A minibinder against an HNH endonuclease from Tissierellales

A glutamate on a target helix stands out at this site, ringed in the starting model by leucine, methionine, arginine and lysine side chains from the binder. The target is an HNH endonuclease from Tissierellales, and the binder is a helical protein of 67 residues that meets it with its first and third helices. All structures and outcomes here are computed, with binding judged from predicted interfaces rather than measured.

Target sequence: MDGLTSKERHQIVEERSQGLCENCGSNFMVQHHHIIGGNGKRRQCETIYSLIALCWDCHHGDYGVEGNKDRTLDLKLKQDLQRKYEELGLKGKELQYWLGGRFYL

Starting binder: DEVREALRALLKALQEFRSGKNRDFEAVKRAYERFEAALERSSPATRELYAIVLKLAKRMVEKAKNQ

Predicted structure:
């Protein structure tokens, strides 16, 4: 979709995030997370919008996107991504593809 | 694919400048200007796709200028 390499996308996301968690603003152990996961879909569906900088807690904590207690944040990020893609004019099968094969709204 | 090629060249120029491999800021500035101009010539859809990227690229170039 954006036609960039993964390295270029991570470079842009690092500038966008300024080294901070894009969910809560923490600077603690911030890493880039793929909002769209799954077998092979992480790289296939990667865009500058599907990558997000998350601190350790928002990434791996009990309530983070990979946490064990609550998947609310994971769903929210996927829904926000769908809204962004719709703003960019994606719809139908193209929208579904870039969301990893399903809709979240 | 003029926009993508211009952006790739700019990101490479920025990387080489920041790492010290090539401290030619005028090359970075020219690469930015090419990217901006390519984007202005592109379709409305392409300009929207890269709008945030243009803003971030400008910030990266300004940071490089101050180094």
């Amino acid at each position: 979709m954006d036609g960039l390499t993964s390295k270029e996308r991570h470079q842009i996301v690092e500038e966008r995030s300024q080294g901070l968690c894009e969910n809560c603003g923490s600077n603690f152990m911030v890493q880039h997370h793929h909002i769209i996961g799954g077998n092979g879909k992480r790289r296939q569906c990667e865009t500058i919008y599907s990558l997000i900088a998350l601190c350790w807690d928002c990434h791996h904590g009990d309530y983070g996107v990979e946490g064990n207690k609550d998947r609310t944040l994971d769903l929210k990020l996927k829904q926000d991504l769908q809204r962004k893609y719709e703003e960019l004019g994606l719809k139908g099968k193209e929208l579904q593809y870039w969301l990893g094969g399903r809709f979240y709204l | 694919d003029e926009v993508r090629e211009a952006l790739r060249a700019l990101l490479k120029a920025l990387q080489e400048f920041r790492s010290g491999k090539n401290r030619d800021f005028e090359a970075v500035k020219r690469a930015y200007e090419r990217f901006e101009a390519a984007l202005e010539r592109s379709s409305p859809a392409t300009r929207e796709l890269y709008a945030i990227v243009l803003k971030l690229a400008k910030r990266m170039v300004e940071k490089a200028k101050n180094q």

That glutamate is target Glu15. Each candidate modifies the running best, initially the starting binder, and is compared with it. Substitutions always refer to the binder.

The first candidate is p.Glu48Leu, in the third helix, where the glutamate rests against target Leu88. If the binder is given this substitution, it will likely bind the target better. Leu48 keeps the contact, and a nonpolar side chain probably suits a leucine neighbor better than a carboxylate does. This becomes the running best.

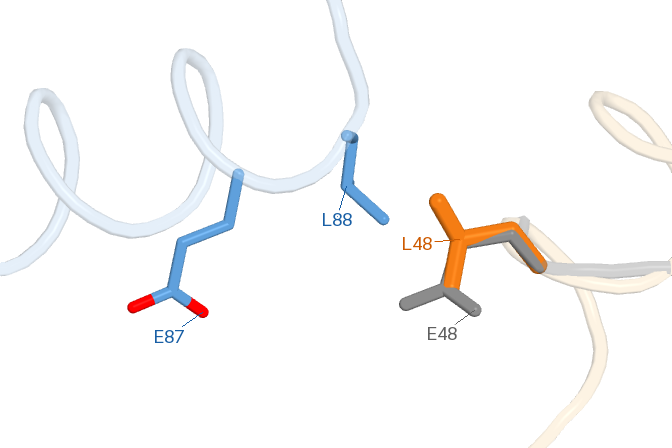
The p.Glu48Leu site near target Glu87 and Leu88, with the old side chain gray, the new one orange and target residues blue. These views use one predicted model apiece and draw its polar contacts as dashes; a bond that most other predictions lack is treated as absent in the text.

Next door, p.Leu49Gly removes a side chain that touches target Met1, at a residue whose backbone hydrogen-bonds to target Tyr49. If the binder takes on this substitution, its engagement will likely be severely impaired. No reliable bound arrangement emerges. Glycine offers no side chain to bury and may also loosen the helix.

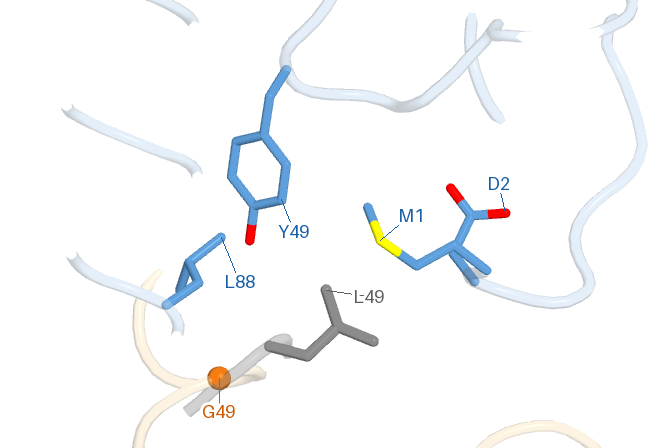
The p.Leu49Gly site with target Met1, Asp2, Tyr49 and Leu88.

Farther along the third helix, p.Met60Lys replaces a methionine lying against target Glu15. If it is applied, binding is predicted to go down sharply. The model cannot place the binder with confidence. Although lysine could in principle pair with glutamate, this position seems to need nonpolar packing.

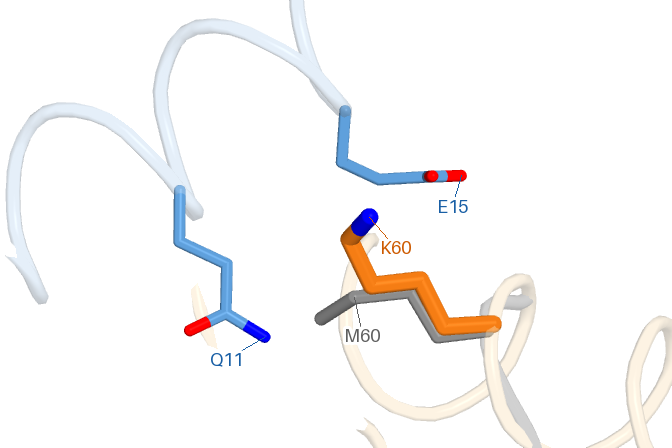
The p.Met60Lys variant laid onto the earlier design's pose, with target Gln11 and Glu15.

The next candidate combines p.Gln15Arg, in the first helix, with p.Ile52Glu, in the third. The glutamine grazes target Lys7, and the isoleucine sits against target Tyr49. This variant should bind far more tightly than the running best. Arg15 lies along target Lys7 and Gln11 and hydrogen-bonds to the latter, despite Lys7's like charge, while Glu52 only brushes target Arg16, Tyr49 and Lys84. Binder Arg18 loses a salt bridge to target Glu15, and binder Leu49 leaves target Met1. Arginine's reach and glutamate's positive surroundings could each help, but their shares are unknown. Both are carried forward.

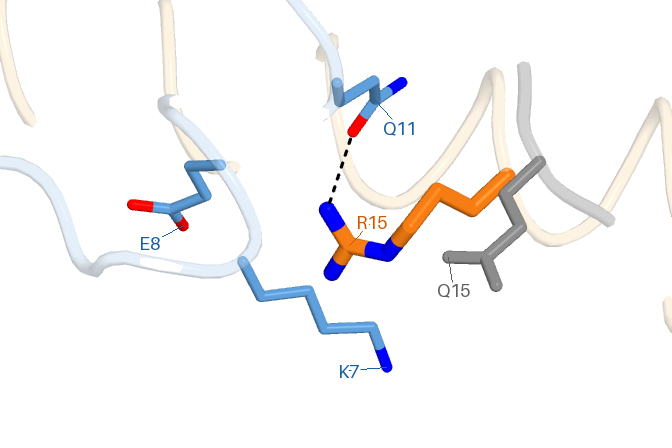
The p.Gln15Arg site with target Lys7, Glu8 and Gln11.

Another pair is p.Leu7Lys with p.Leu49Phe. Leu7, in the first helix, contacts target Leu4, and Leu49 makes its backbone hydrogen bond to target Tyr49. Against the running best, the pair is predicted to leave a much poorer binder. No dependable pose is found. A charge beside leucine or an oversized ring could be responsible.

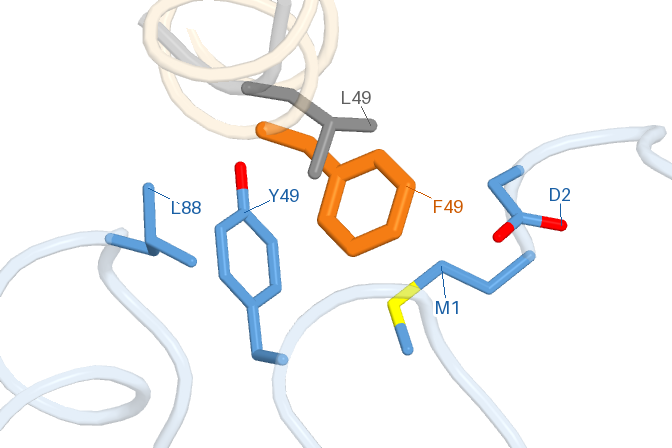
The p.Leu49Phe site with target Met1, Asp2, Tyr49 and Leu88.

With p.Arg59Lys, the charge stays the same. This third-helix arginine forms a salt bridge with target Glu15, hydrogen-bonds to its backbone, and leans on both it and target Gln18. Given lysine instead, the binder will likely bind far worse. Lys59 hardly reaches Glu15, suggesting that arginine's length and branched hydrogen-bonding head matter beyond charge.

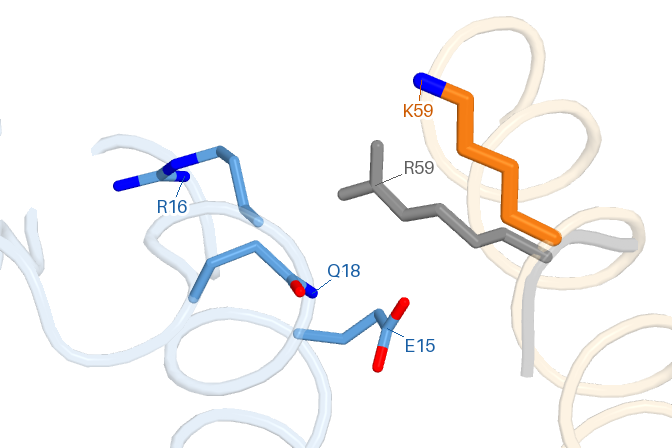
The p.Arg59Lys site with target Glu15, Arg16 and Gln18.

In the first helix, p.Arg8Glu comes with p.Leu11Phe. Arg8 touches target Leu4 and forms a salt bridge with target Glu8. Leu11 nestles among target Glu8, Gln11 and Ile12, with a backbone hydrogen bond to Gln11. If the binder takes on both, its engagement will likely be greatly impaired. The docking becomes uncertain, perhaps through charge repulsion, crowding or both.

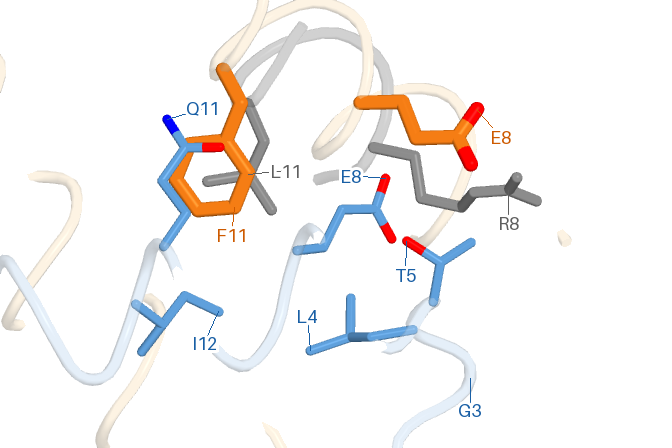
The p.Leu11Phe and p.Arg8Glu sites with target Leu4, Glu8, Gln11 and Ile12.

The following candidate joins p.Arg4Asn and p.Lys63Leu. Arg4, early in the first helix, covers target Gly3, and Lys63, late in the third, forms a salt bridge with target Glu15. If these are applied, binding is expected to go down. Asn4 skims target Gly3 and Leu4, and Leu63 finds no lasting partner. Binder Arg59 also loses part of its hold on Glu15, though binder Arg18 regains its bridge. Either substitution could account for the decline.

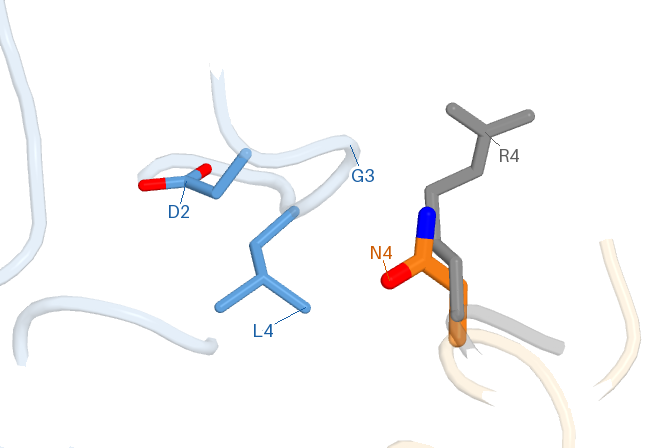
The p.Arg4Asn site with target Asp2, Gly3 and Leu4.

Now p.Arg4Lys and p.Arg8Gln alter the arginines facing target Gly3, Leu4 and Glu8. This variant should bind much less tightly than the running best. Lys4 still meets Gly3, and Gln8 still meets Glu8, but the salt bridge and the Leu4 contact are gone. The two effects cannot be separated here.

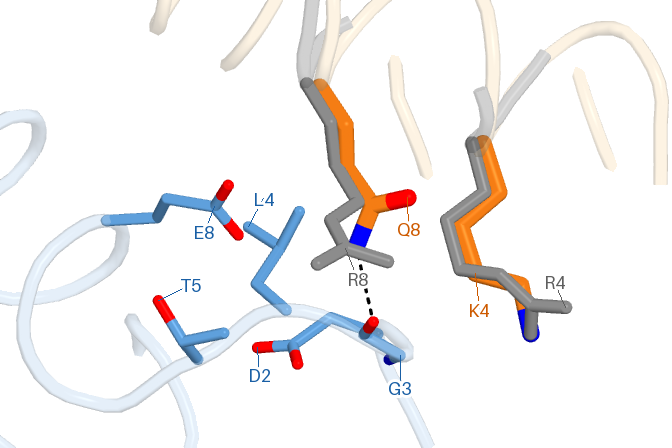
The p.Arg8Gln and p.Arg4Lys sites with target Gly3, Leu4 and Glu8.

Next, p.Arg15Gln restores the original glutamine in place of the arginine along target Lys7 and Gln11, while p.Lys63Glu reverses a charge paired with target Glu15. Against the running best, these are predicted to leave a far poorer binder. Gln15 scarcely touches Lys7. Glu63 hydrogen-bonds to target Gln18 but sits near the like-charged Glu15, and binder Arg59 loses its salt bridge. New bridges from binder Arg18 to target Glu15 and binder Glu52 to target Lys84 apparently cannot compensate.

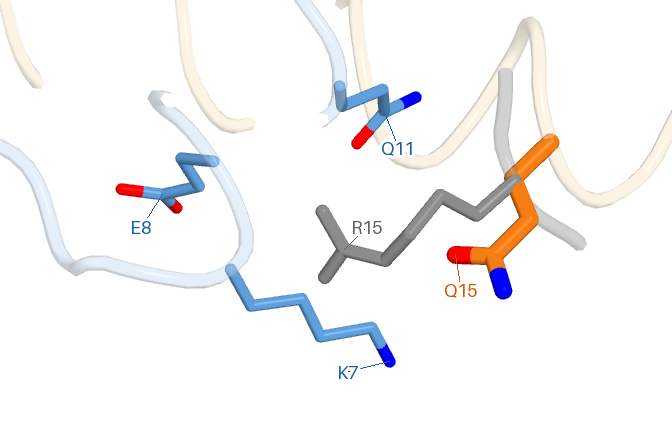
The p.Arg15Gln site with target Lys7, Glu8 and Gln11.

The substitution p.Leu11Asn changes the leucine set among target Glu8, Gln11 and Ile12. If the binder is given it, it will likely bind far worse. No convincing complex forms, plausibly because a short polar amide cannot replace leucine's nonpolar surface.

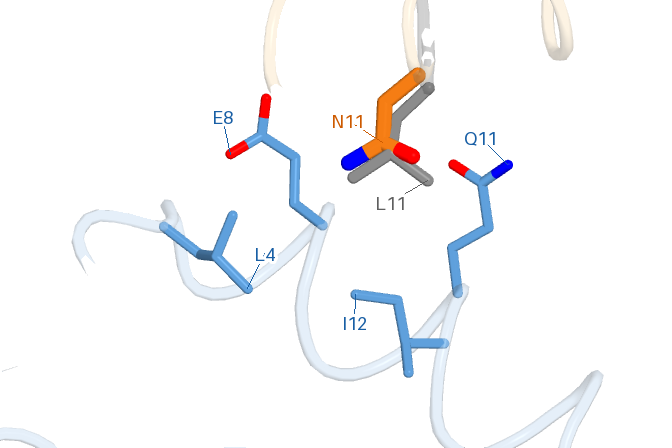
The p.Leu11Asn site with target Leu4, Glu8, Gln11 and Ile12.

Also in the first helix, p.Arg18Gln replaces an arginine that has no consistent target contact in the running best. If the binder takes it on, its engagement will likely be enhanced. Gln18 has no consistent partner either, so the contacts do not explain the gain. This becomes the running best.

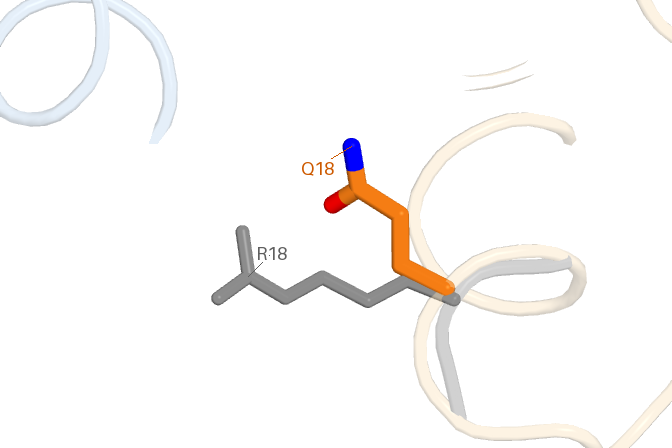
The p.Arg18Gln site, with no target residue close enough to be drawn.

With p.Arg15Ile, a branched hydrocarbon replaces the arginine that contacts target Lys7 and hydrogen-bonds to target Gln11. If this is applied, binding is predicted to go down steeply. Ile15 touches only Gln11, without the hydrogen bond, and binder Leu11 loses its backbone bond to that residue. A long polar side chain seems valuable here, even beside a lysine.

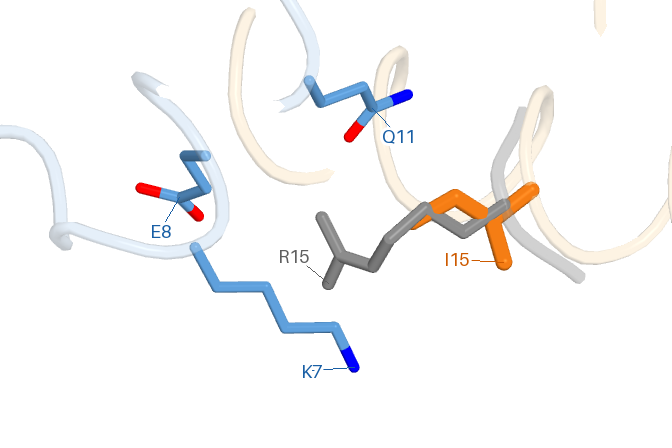
The p.Arg15Ile site with target Lys7, Glu8 and Gln11.

Taken alone, p.Leu7Lys changes the leucine against target Leu4. The variant should bind far less tightly than the running best. Its placement is unreliable, probably because charge disrupts a nonpolar contact. This could account for the earlier result with p.Leu49Phe, whose own effect remains unknown.

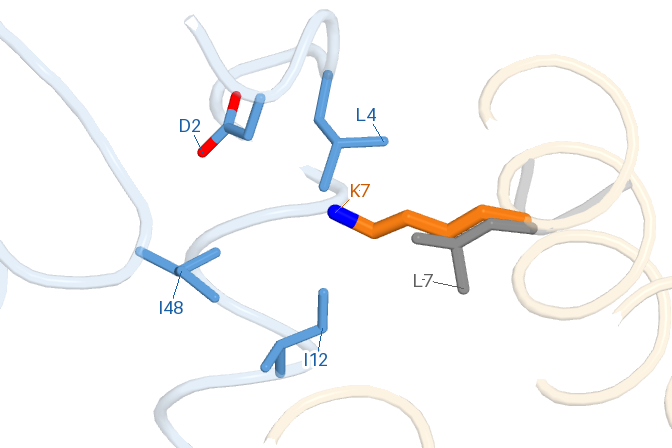
The p.Leu7Lys variant laid onto the earlier design's pose, with target Asp2, Leu4, Ile12 and Ile48.

Likewise, p.Leu11Phe appears by itself, at the leucine contacting target Glu8, Gln11 and Ile12. Against the running best, it is predicted to leave a much poorer binder. No trustworthy pose results. Considered with asparagine, this suggests a space that needs leucine's shape as well as its nonpolar character.

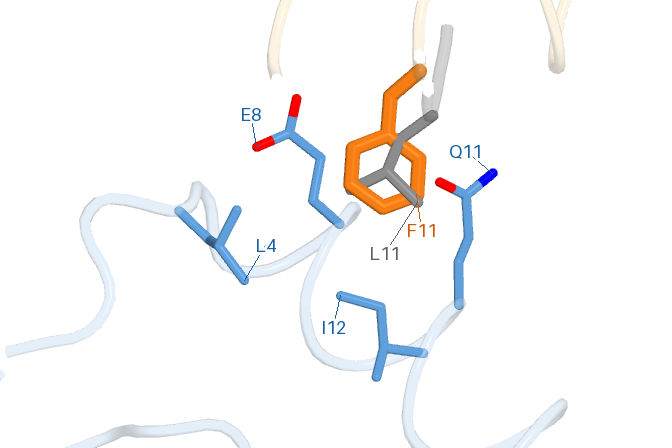
The p.Leu11Phe site with target Leu4, Glu8, Gln11 and Ile12.

The substitution p.Leu7Glu puts a negative charge in place of the leucine touching target Leu4. Given this, the binder will likely bind far worse. The model again settles on no clear arrangement. Since both charges fare alike, loss of nonpolar packing is the simplest explanation.

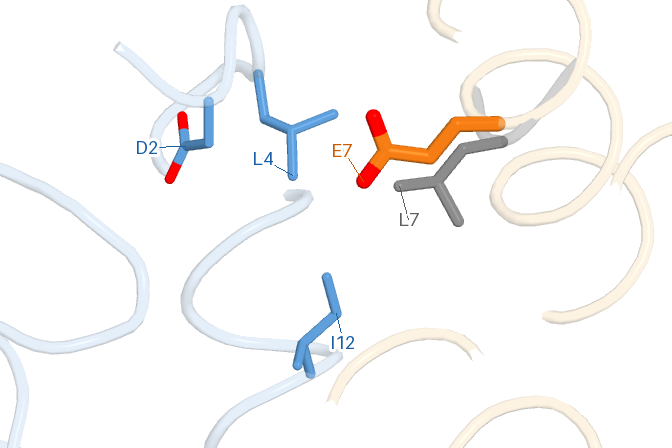
The p.Leu7Glu variant laid onto the earlier design's pose, with target Asp2, Leu4 and Ile12.

With p.Arg8Ala, the arginine touching target Leu4 and bridging to target Glu8 shrinks to a methyl group. If the binder takes this on, its engagement will likely be roughly preserved. Ala8 only grazes Glu8, so the salt bridge seems dispensable. Its loss alone is therefore a poor explanation for the earlier pairs, where the other substitution or the particular residue at position 8 may matter more. The running best keeps Arg8.

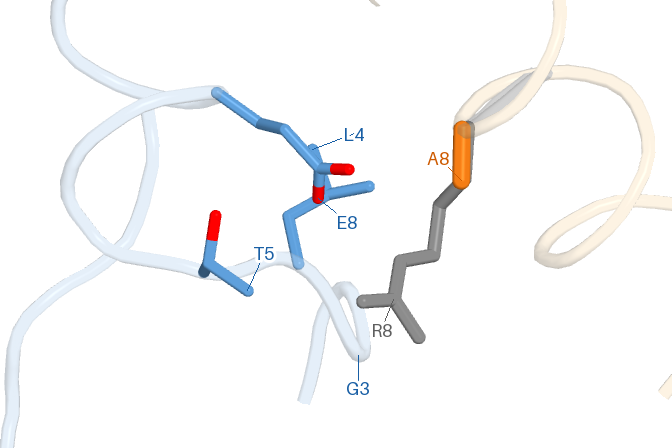
The p.Arg8Ala site with target Gly3, Leu4, Thr5 and Glu8.

In the third helix, p.Glu52Tyr replaces the glutamate that lightly touches target Arg16, Tyr49 and Lys84. If it is applied, binding is expected to go down sharply. Tyr52 lies against Arg16, but that contact may not repay the added bulk or the loss of a negative charge near two basic residues.

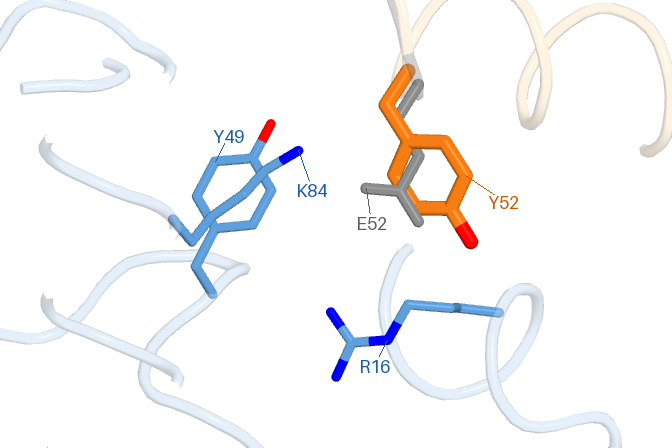
The p.Glu52Tyr site with target Arg16, Tyr49 and Lys84.

The overall best carries p.Gln15Arg, p.Arg18Gln, p.Glu48Leu and p.Ile52Glu. Its modelled interface is confident, and it is predicted to bind far better than the starting binder.

Final binder: DEVREALRALLKALREFQSGKNRDFEAVKRAYERFEAALERSSPATRLLYAEVLKLAKRMVEKAKNQ

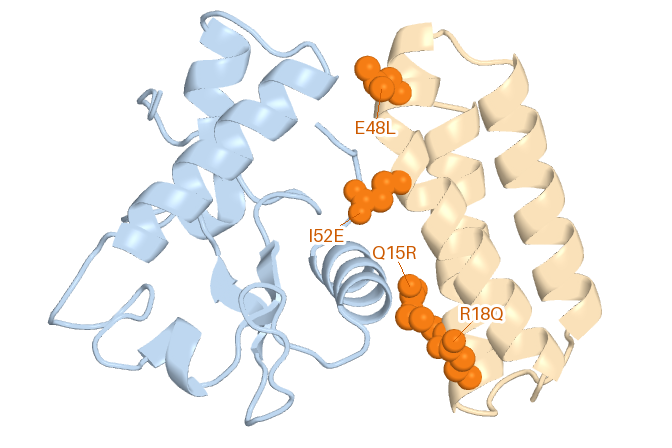
The whole final complex, with the target pale blue, the binder pale orange and side chains that differ from the start as orange spheres.

For this target, the predictions favor surrounding Glu15 with binder Arg59 and Met60, neither replaceable by lysine. Binder Leu56 and Lys63 complete that cluster, though neither is tested alone. They favor binder leucines at position 7 against target Leu4, at 11 against target Ile12, at 48 against target Leu88, and at 49 beside target Tyr49. Binder Arg15 is preferred for reaching target Gln11, glutamate over tyrosine at binder position 52, and glutamine over arginine at 18, while position 8 tolerates alanine. They disfavor charge at binder position 7, asparagine or phenylalanine at 11, isoleucine at 15 and glycine at 49.